Biochemist: How does a nanobody grip exposed β-strands where greasy side chains, charges and backbone groups lie side by side? Our target is a DUF2500 family protein from Bacillota.

Target: MKKEEAIIRVEATLVNKQTANYNAVEGLEDPMEMYELDFEANGKIVSFEVSIFEYQVVEVGMKGLLVYKGVDLISFGNWIKDFKMK

Starting nanobody: QWQLVESGGGLVQAGGSLRLSCTASGFTSRIDIMAWYRQTAGNEREWVAFITSSGSTLYAKSVKGRFTISRDNAKNTVYLQMNSLKPEDTAVYYCATWLKPERTVTDPHWGQGTPVTVSS

Co-folded model of the target and the binder:
């Protein structure tokens, strides 16, 4: 039986944001861009792939409560909220 | 086998300067983020400054304007220039590195630490 992933709440600082190109299929002319946010919390880096929407509303140096579950970013401070496509 | 070797710590009077260095060797992949942390007795390590492979930097509020982080990617070396030192800067300073993340949580590689003492 798999355990449910716990929700983690930790104060964090956004220390890096970056984009990467990813070709899912050989021969594609328009590579997909992936958006990554890297947070520092308690000596560790916690990283998430996000959409351009989340990526654009944060800047390196912002500090706040990071809430996540497994690989899923739930919220960060008042800048990223779990709207579930409202 | 990887190594992180810090140097440059010591005793200095308040208002003085020190330059810390940390050289990374033996890593199997490219180092993405390098940083300096510091720790006082009985407390957790706290970050001081970060630098990315592209040279972007971030500083803790308590050191901004006094400390400068830099890196030499060809030598895998990170530096911390510490100016206008205060007794409150007394700590063991640790170099930290992260490789590109392949999972959500990435632990750093830590150096052994270099002590800095700032006397009044």
């Amino acid at each position: 039986m798999k355990k449910e992933e716990a929700i983690i709440r930790v104060e964090a600082t956004l220390v890096n944001k970056q984009t990467a190109n990813y070709n899912a299929v050989e021969g594609l002319e328009d590579p997909m861009e992936m958006y990554e946010l890297d947070f520092e919390a308690n000596g560790k880096i916690v990283s998430f792939e996000v959409s351009i929407f989340e990526y654009q509303v944060v800047e390196v140096g912002m500090k706040g409560l990071l809430v996540y579950k497994g690989v899923d970013l739930i919220s960060f401070g008042n800048w990223i909220k779990d709207f579930k496509m409202k | 086998q990887w190594q992180l070797v810090e140097s440059g710590g010591g005793l200095v009077q308040a208002g003085g300067s020190l330059r810390l260095s940390c050289t990374a060797s033996g890593f199997t992949s490219r180092i993405d983020i390098m940083a300096w942390y510091r720790q006082t007795a009985g407390n957790e390590r706290e970050w001081v400054a970060f630098i990315t492979s592209s040279g972007s930097t971030l500083y803790a509020k308590s050191v901004k304007g006094r400390f400068t982080i830099s890196r030499d990617n060809a030598k895998n070396t990170v530096y911390l220039q510490m100016n206008s030192l205060k007794p409150e800067d007394t700590a063991v300073y640790y170099c930290a590195t992260w490789l590109k993340p392949e999972r959500t949580v990435t632990d750093p590689h830590w150096g052994q630490g270099t002590p800095v003492t700032v006397s009044s």

Structural biologist: Every structure and outcome here is a computed prediction, not a measurement. Numbering runs sequentially along each chain, without an antibody scheme. Initially, the binder's CDR3 loop pairs backbone to backbone with target Ile45 and Ser47, while CDR2 covers target Val15.

Biochemist: How does Leu58→Arg, in the binder's CDR2, alter the interaction?

Structural biologist: The predicted interaction is diminished. Leucine rests against target Val15, Val60 and Gly61, whereas the mutant has no reliable placement. A long, charged side chain may suit that nonpolar patch poorly.

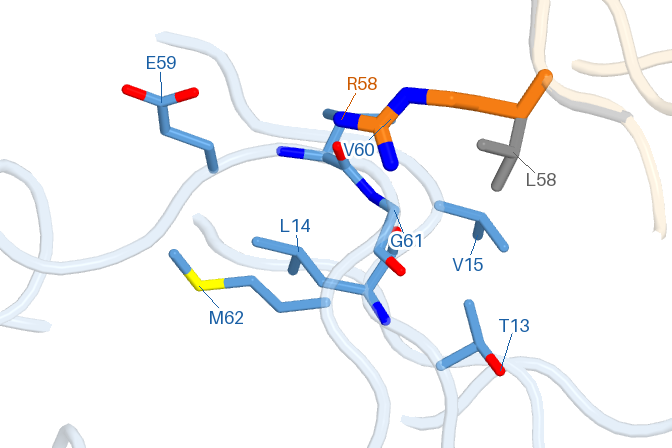
Leu58→Arg overlaid on the parent pose, with the old side chain gray, the new orange, and target residues, including Val15 and Val60, blue. Here and below, any dashes link polar atoms that lie close in one sampled model; the text counts only contacts that most of the models share.

Biochemist: With Pro101→Ser and Thr104→Met in CDR3, does it hold on as well?

Structural biologist: No, it is predicted to hold less well. Pro101 lies against target Ser47, and Thr104 against target Phe48. The mutant's pose is uncertain, and either mutation could be responsible.

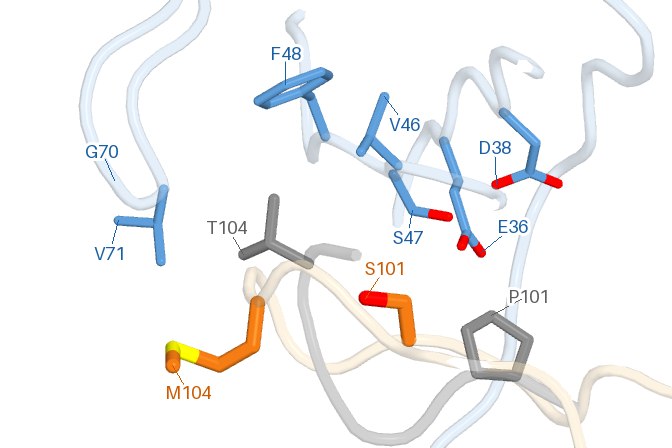
Pro101→Ser and Thr104→Met near target Ser47 and Phe48.

Biochemist: Tell me if Leu58→Tyr with Thr104→Ile compromises binding.

Structural biologist: Yes, predicted binding is compromised. This alters residues facing both target Val15 and the strand around target Ser47, and no dependable pose shows which matters.

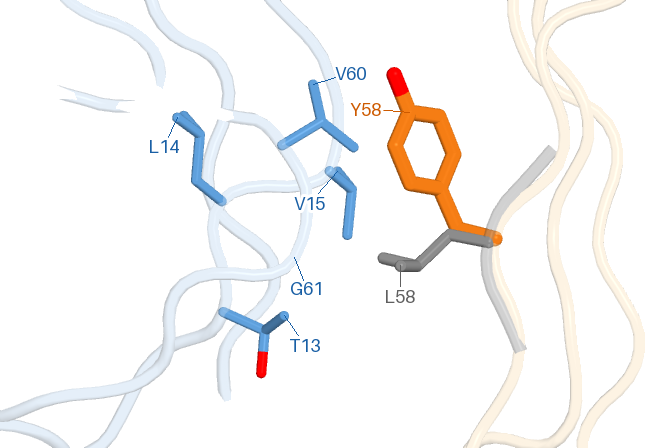
Leu58→Tyr overlaid on the parent pose near target Val15 and Val60.

Biochemist: What does Pro108→Tyr do to the interaction?

Structural biologist: It weakens it in the model. This CDR3 proline nestles against target Gly43. Tyrosine may be too bulky there, though its placement is unresolved.

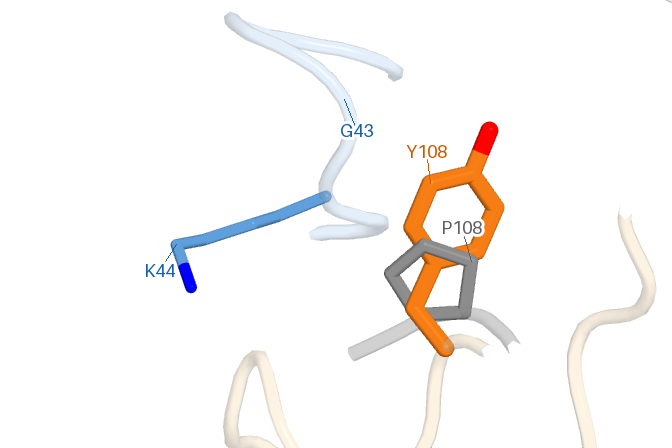
Pro108→Tyr overlaid on the parent pose near target Gly43 and Lys44.

Biochemist: Does the Arg103→Gly mutant hold on as well as before?

Structural biologist: Yes, and far better by prediction, so it becomes the parent sequence. Either residue only grazes target Ser47, and binder Val105 loses its contact with target Val46, so contacts don't explain the gain. Glycine may let CDR3 bend more comfortably.

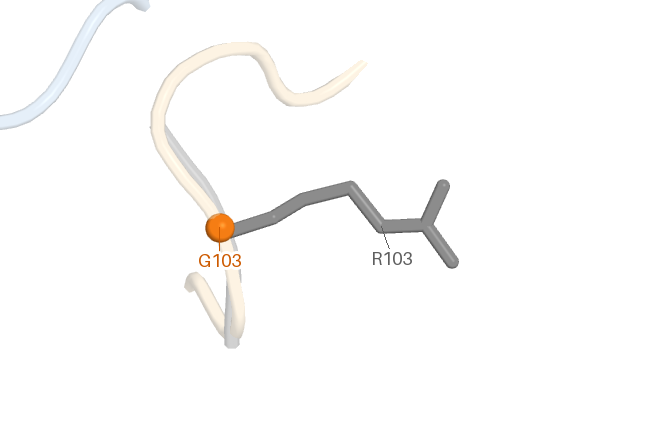
Arg103→Gly, with no target residue close enough to draw.

Biochemist: Do Ile33→Leu and Thr104→Lys compromise binding?

Structural biologist: Yes, predicted binding suffers badly. Ile33 in CDR1 only brushes the target, while Thr104 hydrogen-bonds to target Ser47 through their backbones. Without a trustworthy mutant pose, the cause stays open.

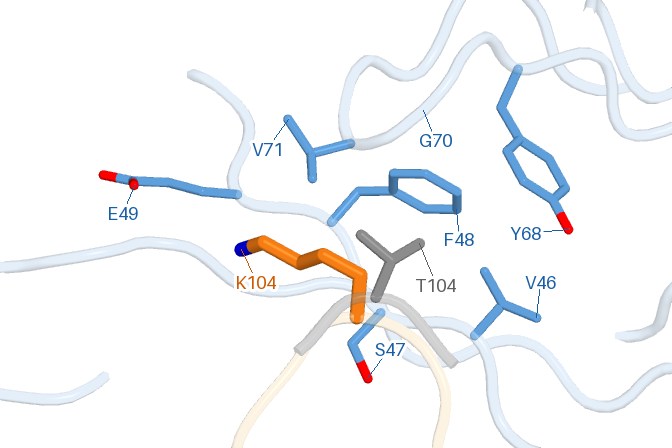
Thr104→Lys near target Ser47, Phe48 and Tyr68.

Biochemist: How does Val105→Pro change the interaction?

Structural biologist: The modelled interaction is greatly diminished, with no settled pose. Valine touches target Lys44 and sits between the binder's strand-pairing residues, where proline's constrained backbone could distort the pairing.

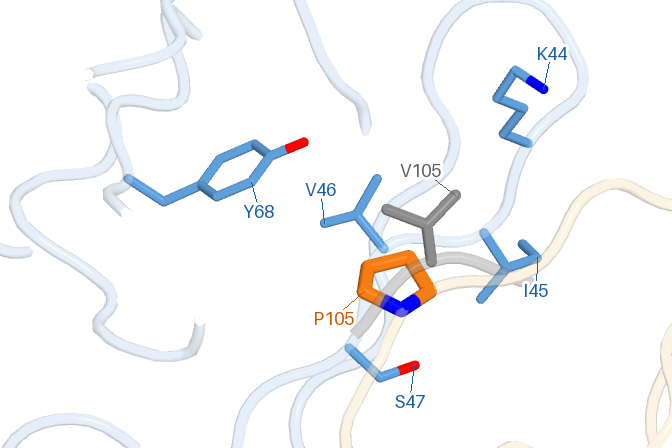
Val105→Pro overlaid on the parent pose near target Lys44 and Val46.

Biochemist: Is the hold as good with Thr104→Tyr and Val105→Tyr?

Structural biologist: No, it is expected to be far weaker. The original β-branched residues, which favor extended strands, meet target Phe48 and Lys44. Adjacent rings might crowd that stretch, but their arrangement is uncertain.

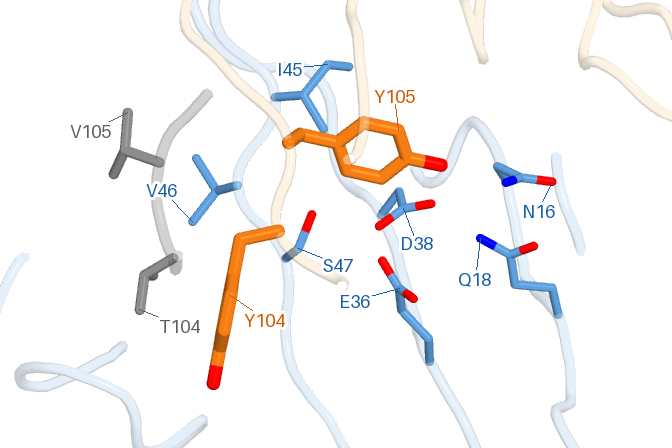
Thr104→Tyr and Val105→Tyr overlaid on the parent pose near target Ile45 and Ser47.

Biochemist: Tell me if Phe50→Leu with Trp98→Tyr compromises binding.

Structural biologist: It doesn't; predicted binding strengthens, and both enter the parent sequence. In CDR2, Leu50 keeps target Val15 but gives up Glu40. In CDR3, Tyr98 retains tryptophan's hydrogen bond to the target Gly43 backbone and its contact with Ile45, adding packing against target Gly43 and Lys44. The smaller ring may fit more closely, though this pair alone cannot assign credit.

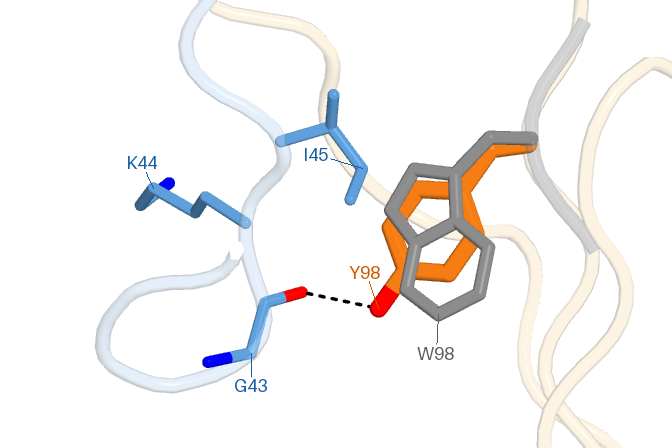
Trp98→Tyr beside target Gly43, Lys44 and Ile45.

Biochemist: How does Thr106→Trp affect the interaction?

Structural biologist: The computed interaction is much diminished. Backbone pairing with target Ile45 survives, and tryptophan adds packing there and a hydrogen bond to target Ser47. Binder Val105 regains target Val46, but binder Pro101 and Thr104 lose target Ser47 and Tyr68, respectively. Accommodating the ring may unsettle the loop.

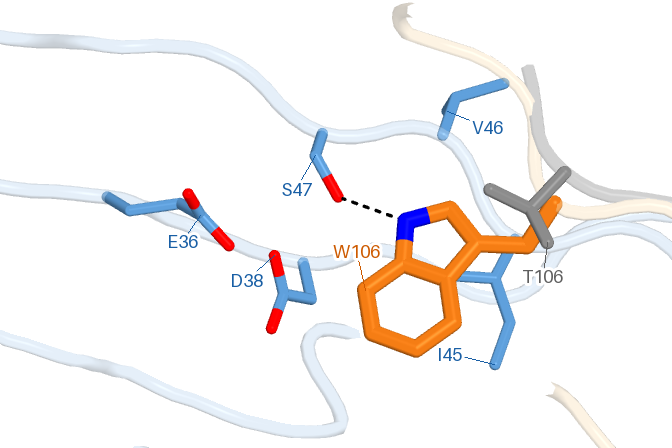
Thr106→Trp beside target Ile45 and Ser47.

Biochemist: Does Leu50→Tyr hold on as well?

Structural biologist: No, far less well in the prediction. Tyrosine keeps target Val15 and reaches Glu40, as phenylalanine does, so contacts alone don't explain the drop. Its hydroxyl may be awkward to bury.

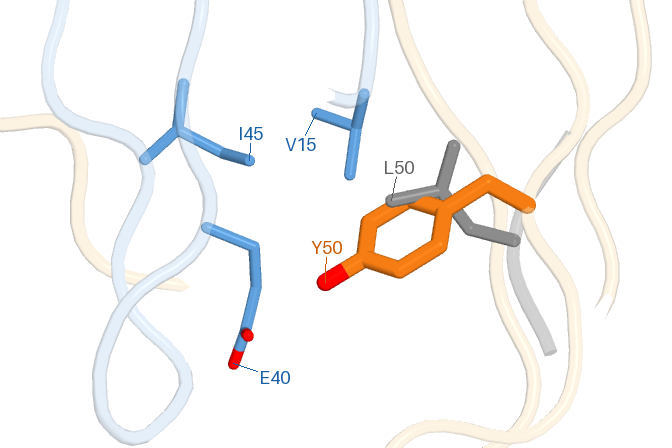
Leu50→Tyr near target Val15 and Glu40.

Biochemist: Do Tyr98→Arg and Thr106→Phe compromise binding?

Structural biologist: Yes, severely in the model, which finds no convincing pose. The parent residues hydrogen-bond to the target backbone at Gly43 and Ile45. Added charge or bulk could disturb that arrangement.

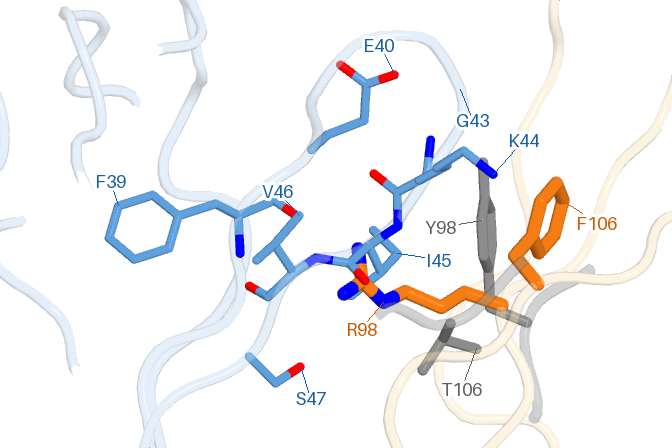
Tyr98→Arg and Thr106→Phe overlaid on the parent pose near target Gly43 and Ile45.

Biochemist: What do Tyr98→Trp and Gly103→Arg do together?

Structural biologist: They sharply diminish the predicted interaction, leaving the pose unclear. Both restore starting residues, possibly sacrificing tyrosine's fit around target Gly43 and glycine's backbone freedom.

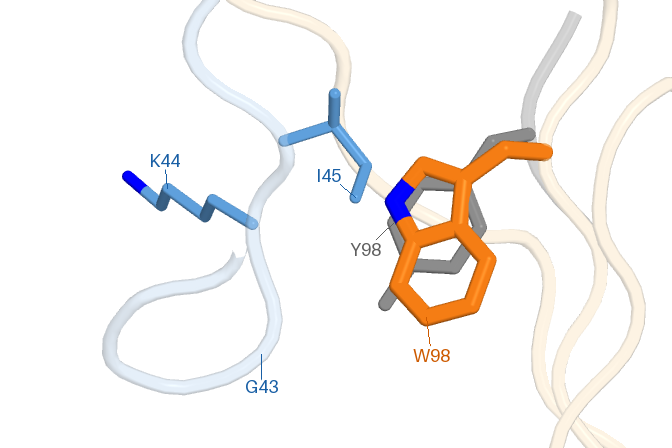
Tyr98→Trp near target Gly43, Lys44 and Ile45.

Biochemist: With Leu58→Val and Tyr98→Trp, is the grip as good?

Structural biologist: No, the predicted grip is far weaker. The shorter valine keeps target Val15 but loses Val60 and Gly61. Tryptophan keeps only target Ile45, without the hydrogen bond to Gly43. Either loss could matter.

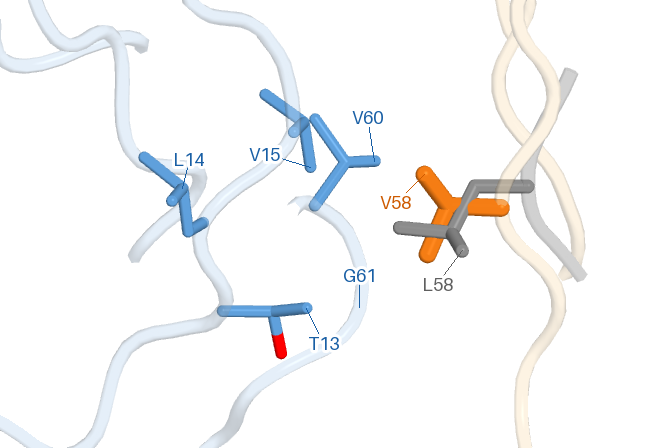
Leu58→Val near target Val15, Val60 and Gly61.

Biochemist: Tell me if Tyr98→Trp alone compromises binding.

Structural biologist: Yes, predicted binding falls steeply, and the binder cannot be placed reliably. This isolates position 98: alongside Leu50, tyrosine is strongly preferred, plausibly for its fit against target Gly43 and Lys44.

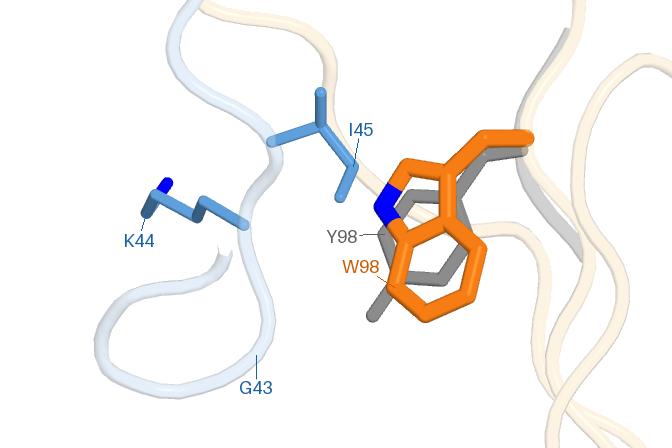
Tyr98→Trp beside target Gly43, Lys44 and Ile45.

Biochemist: How do Leu58→Met and Thr104→Glu alter the interaction?

Structural biologist: It is greatly diminished in the model, with no clear pose. Thr104 now lies against target Phe48 and Tyr68, where a carboxylate may be unwelcome, but methionine could also disturb packing at target Val15.

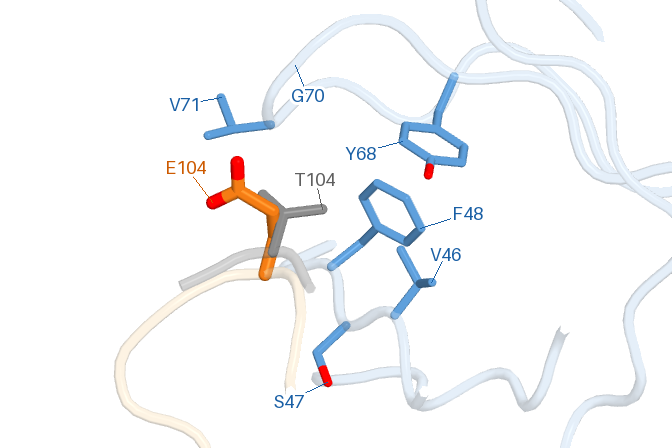
Thr104→Glu near target Phe48 and Tyr68.

Biochemist: Does it hold as well with Thr104→Gly and Thr106→Tyr?

Structural biologist: No, the expected hold is much poorer. Both threonines pair with the target strand. Although those bonds use backbone atoms, side chains may help position them; the mutant's geometry is too uncertain to tell.

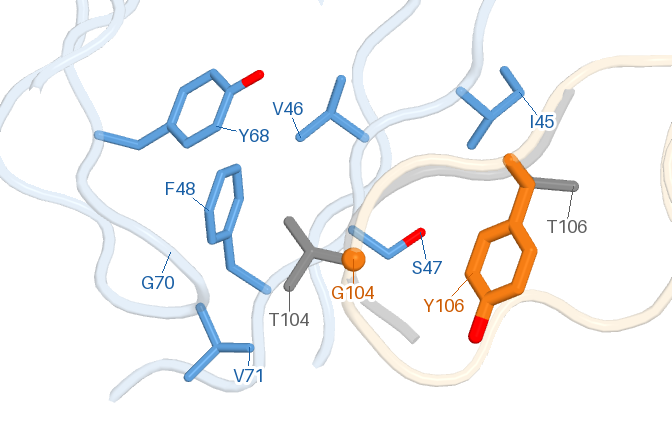
Thr104→Gly and Thr106→Tyr near target Ile45, Ser47 and Phe48.

Biochemist: Do Arg30→Pro and Leu58→Asn compromise binding?

Structural biologist: They don't; they strengthen predicted binding and join the parent sequence. Asn58 loses target Gly61 but keeps Val15 and Val60, and its amide hydrogen-bonds to target Asn16 and the Val15 backbone. Packing shifts too: binder Trp47 gains target Thr13 and Val15, binder Leu50 replaces Thr52 against target Asn16, and binder Tyr98 and Pro101 stop packing against target Gly43 and Ser47, respectively. The new bonds may help, but so might Pro30, which has no persistent target contact yet could stiffen CDR1.

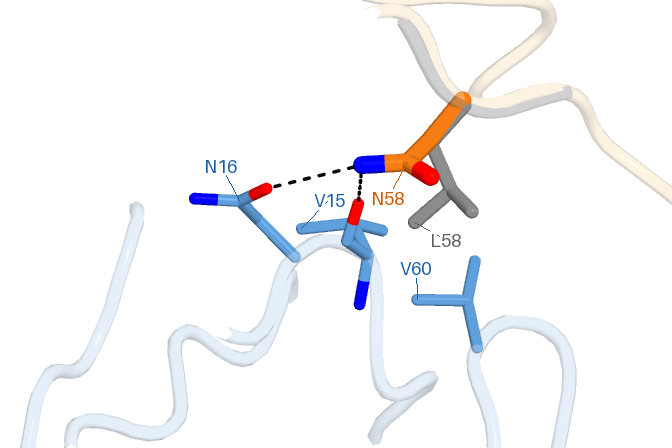
Leu58→Asn near target Val15, Asn16 and Val60, with the old binder overlaid on the new pose.

Biochemist: How do Thr52→Ile and Tyr98→Trp affect the interaction?

Structural biologist: The predicted interaction is greatly diminished, with no credible pose. Thr52 only skims target Asn16, whereas Tyr98 hydrogen-bonds to target Gly43. Tryptophan is suspect given its effect alone, though isoleucine may contribute.

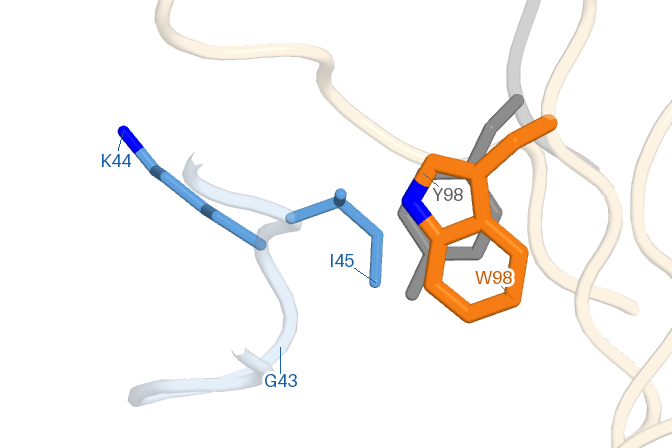
Tyr98→Trp near target Gly43, Lys44 and Ile45.

Biochemist: Which design ranks highest overall?

Structural biologist: The one combining Arg30→Pro, Phe50→Leu, Leu58→Asn, Trp98→Tyr and Arg103→Gly. It ranks far above the start, with a confidently predicted interface.

Its sequence: QWQLVESGGGLVQAGGSLRLSCTASGFTSPIDIMAWYRQTAGNEREWVALITSSGSTNYAKSVKGRFTISRDNAKNTVYLQMNSLKPEDTAVYYCATYLKPEGTVTDPHWGQGTPVTVSS

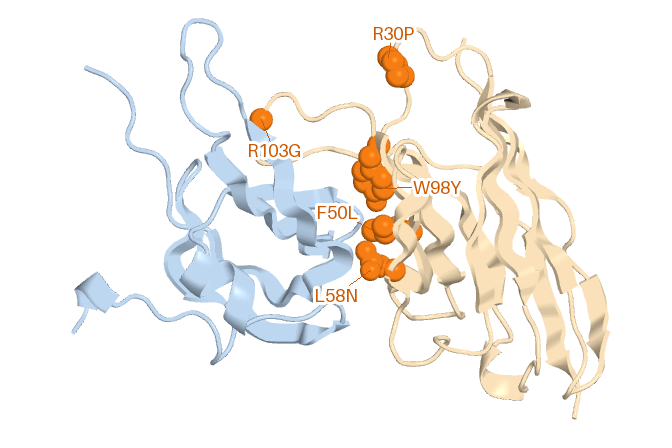
The whole final complex, with the target pale blue, the binder pale orange and side chains differing from the start as orange spheres.

Biochemist: So what does this target want from a binder?

Structural biologist: The predictions favor an extended CDR3 with compact, β-branched residues at 104 to 106, pairing with target Ile45 and Ser47. Nearby, they favor glycine at 103, proline at 108 and tyrosine at 98, which bonds to the target Gly43 backbone. Binder Asp107 forms a salt bridge with target Lys44, and framework Tyr37 and Trp47 meet target Glu40, although no mutant tests these.

Around target Val15, the favored combination is a nonpolar leucine at binder position 50 and a small amide at 58, though leucine's advantage over phenylalanine is unproven and asparagine comes only with Pro30. The predictions disfavor tyrosine at 50 or 108, arginine at 58, proline at 105 and tryptophan at 98 or 106. Extra bulk can fare worse here even when it adds contacts.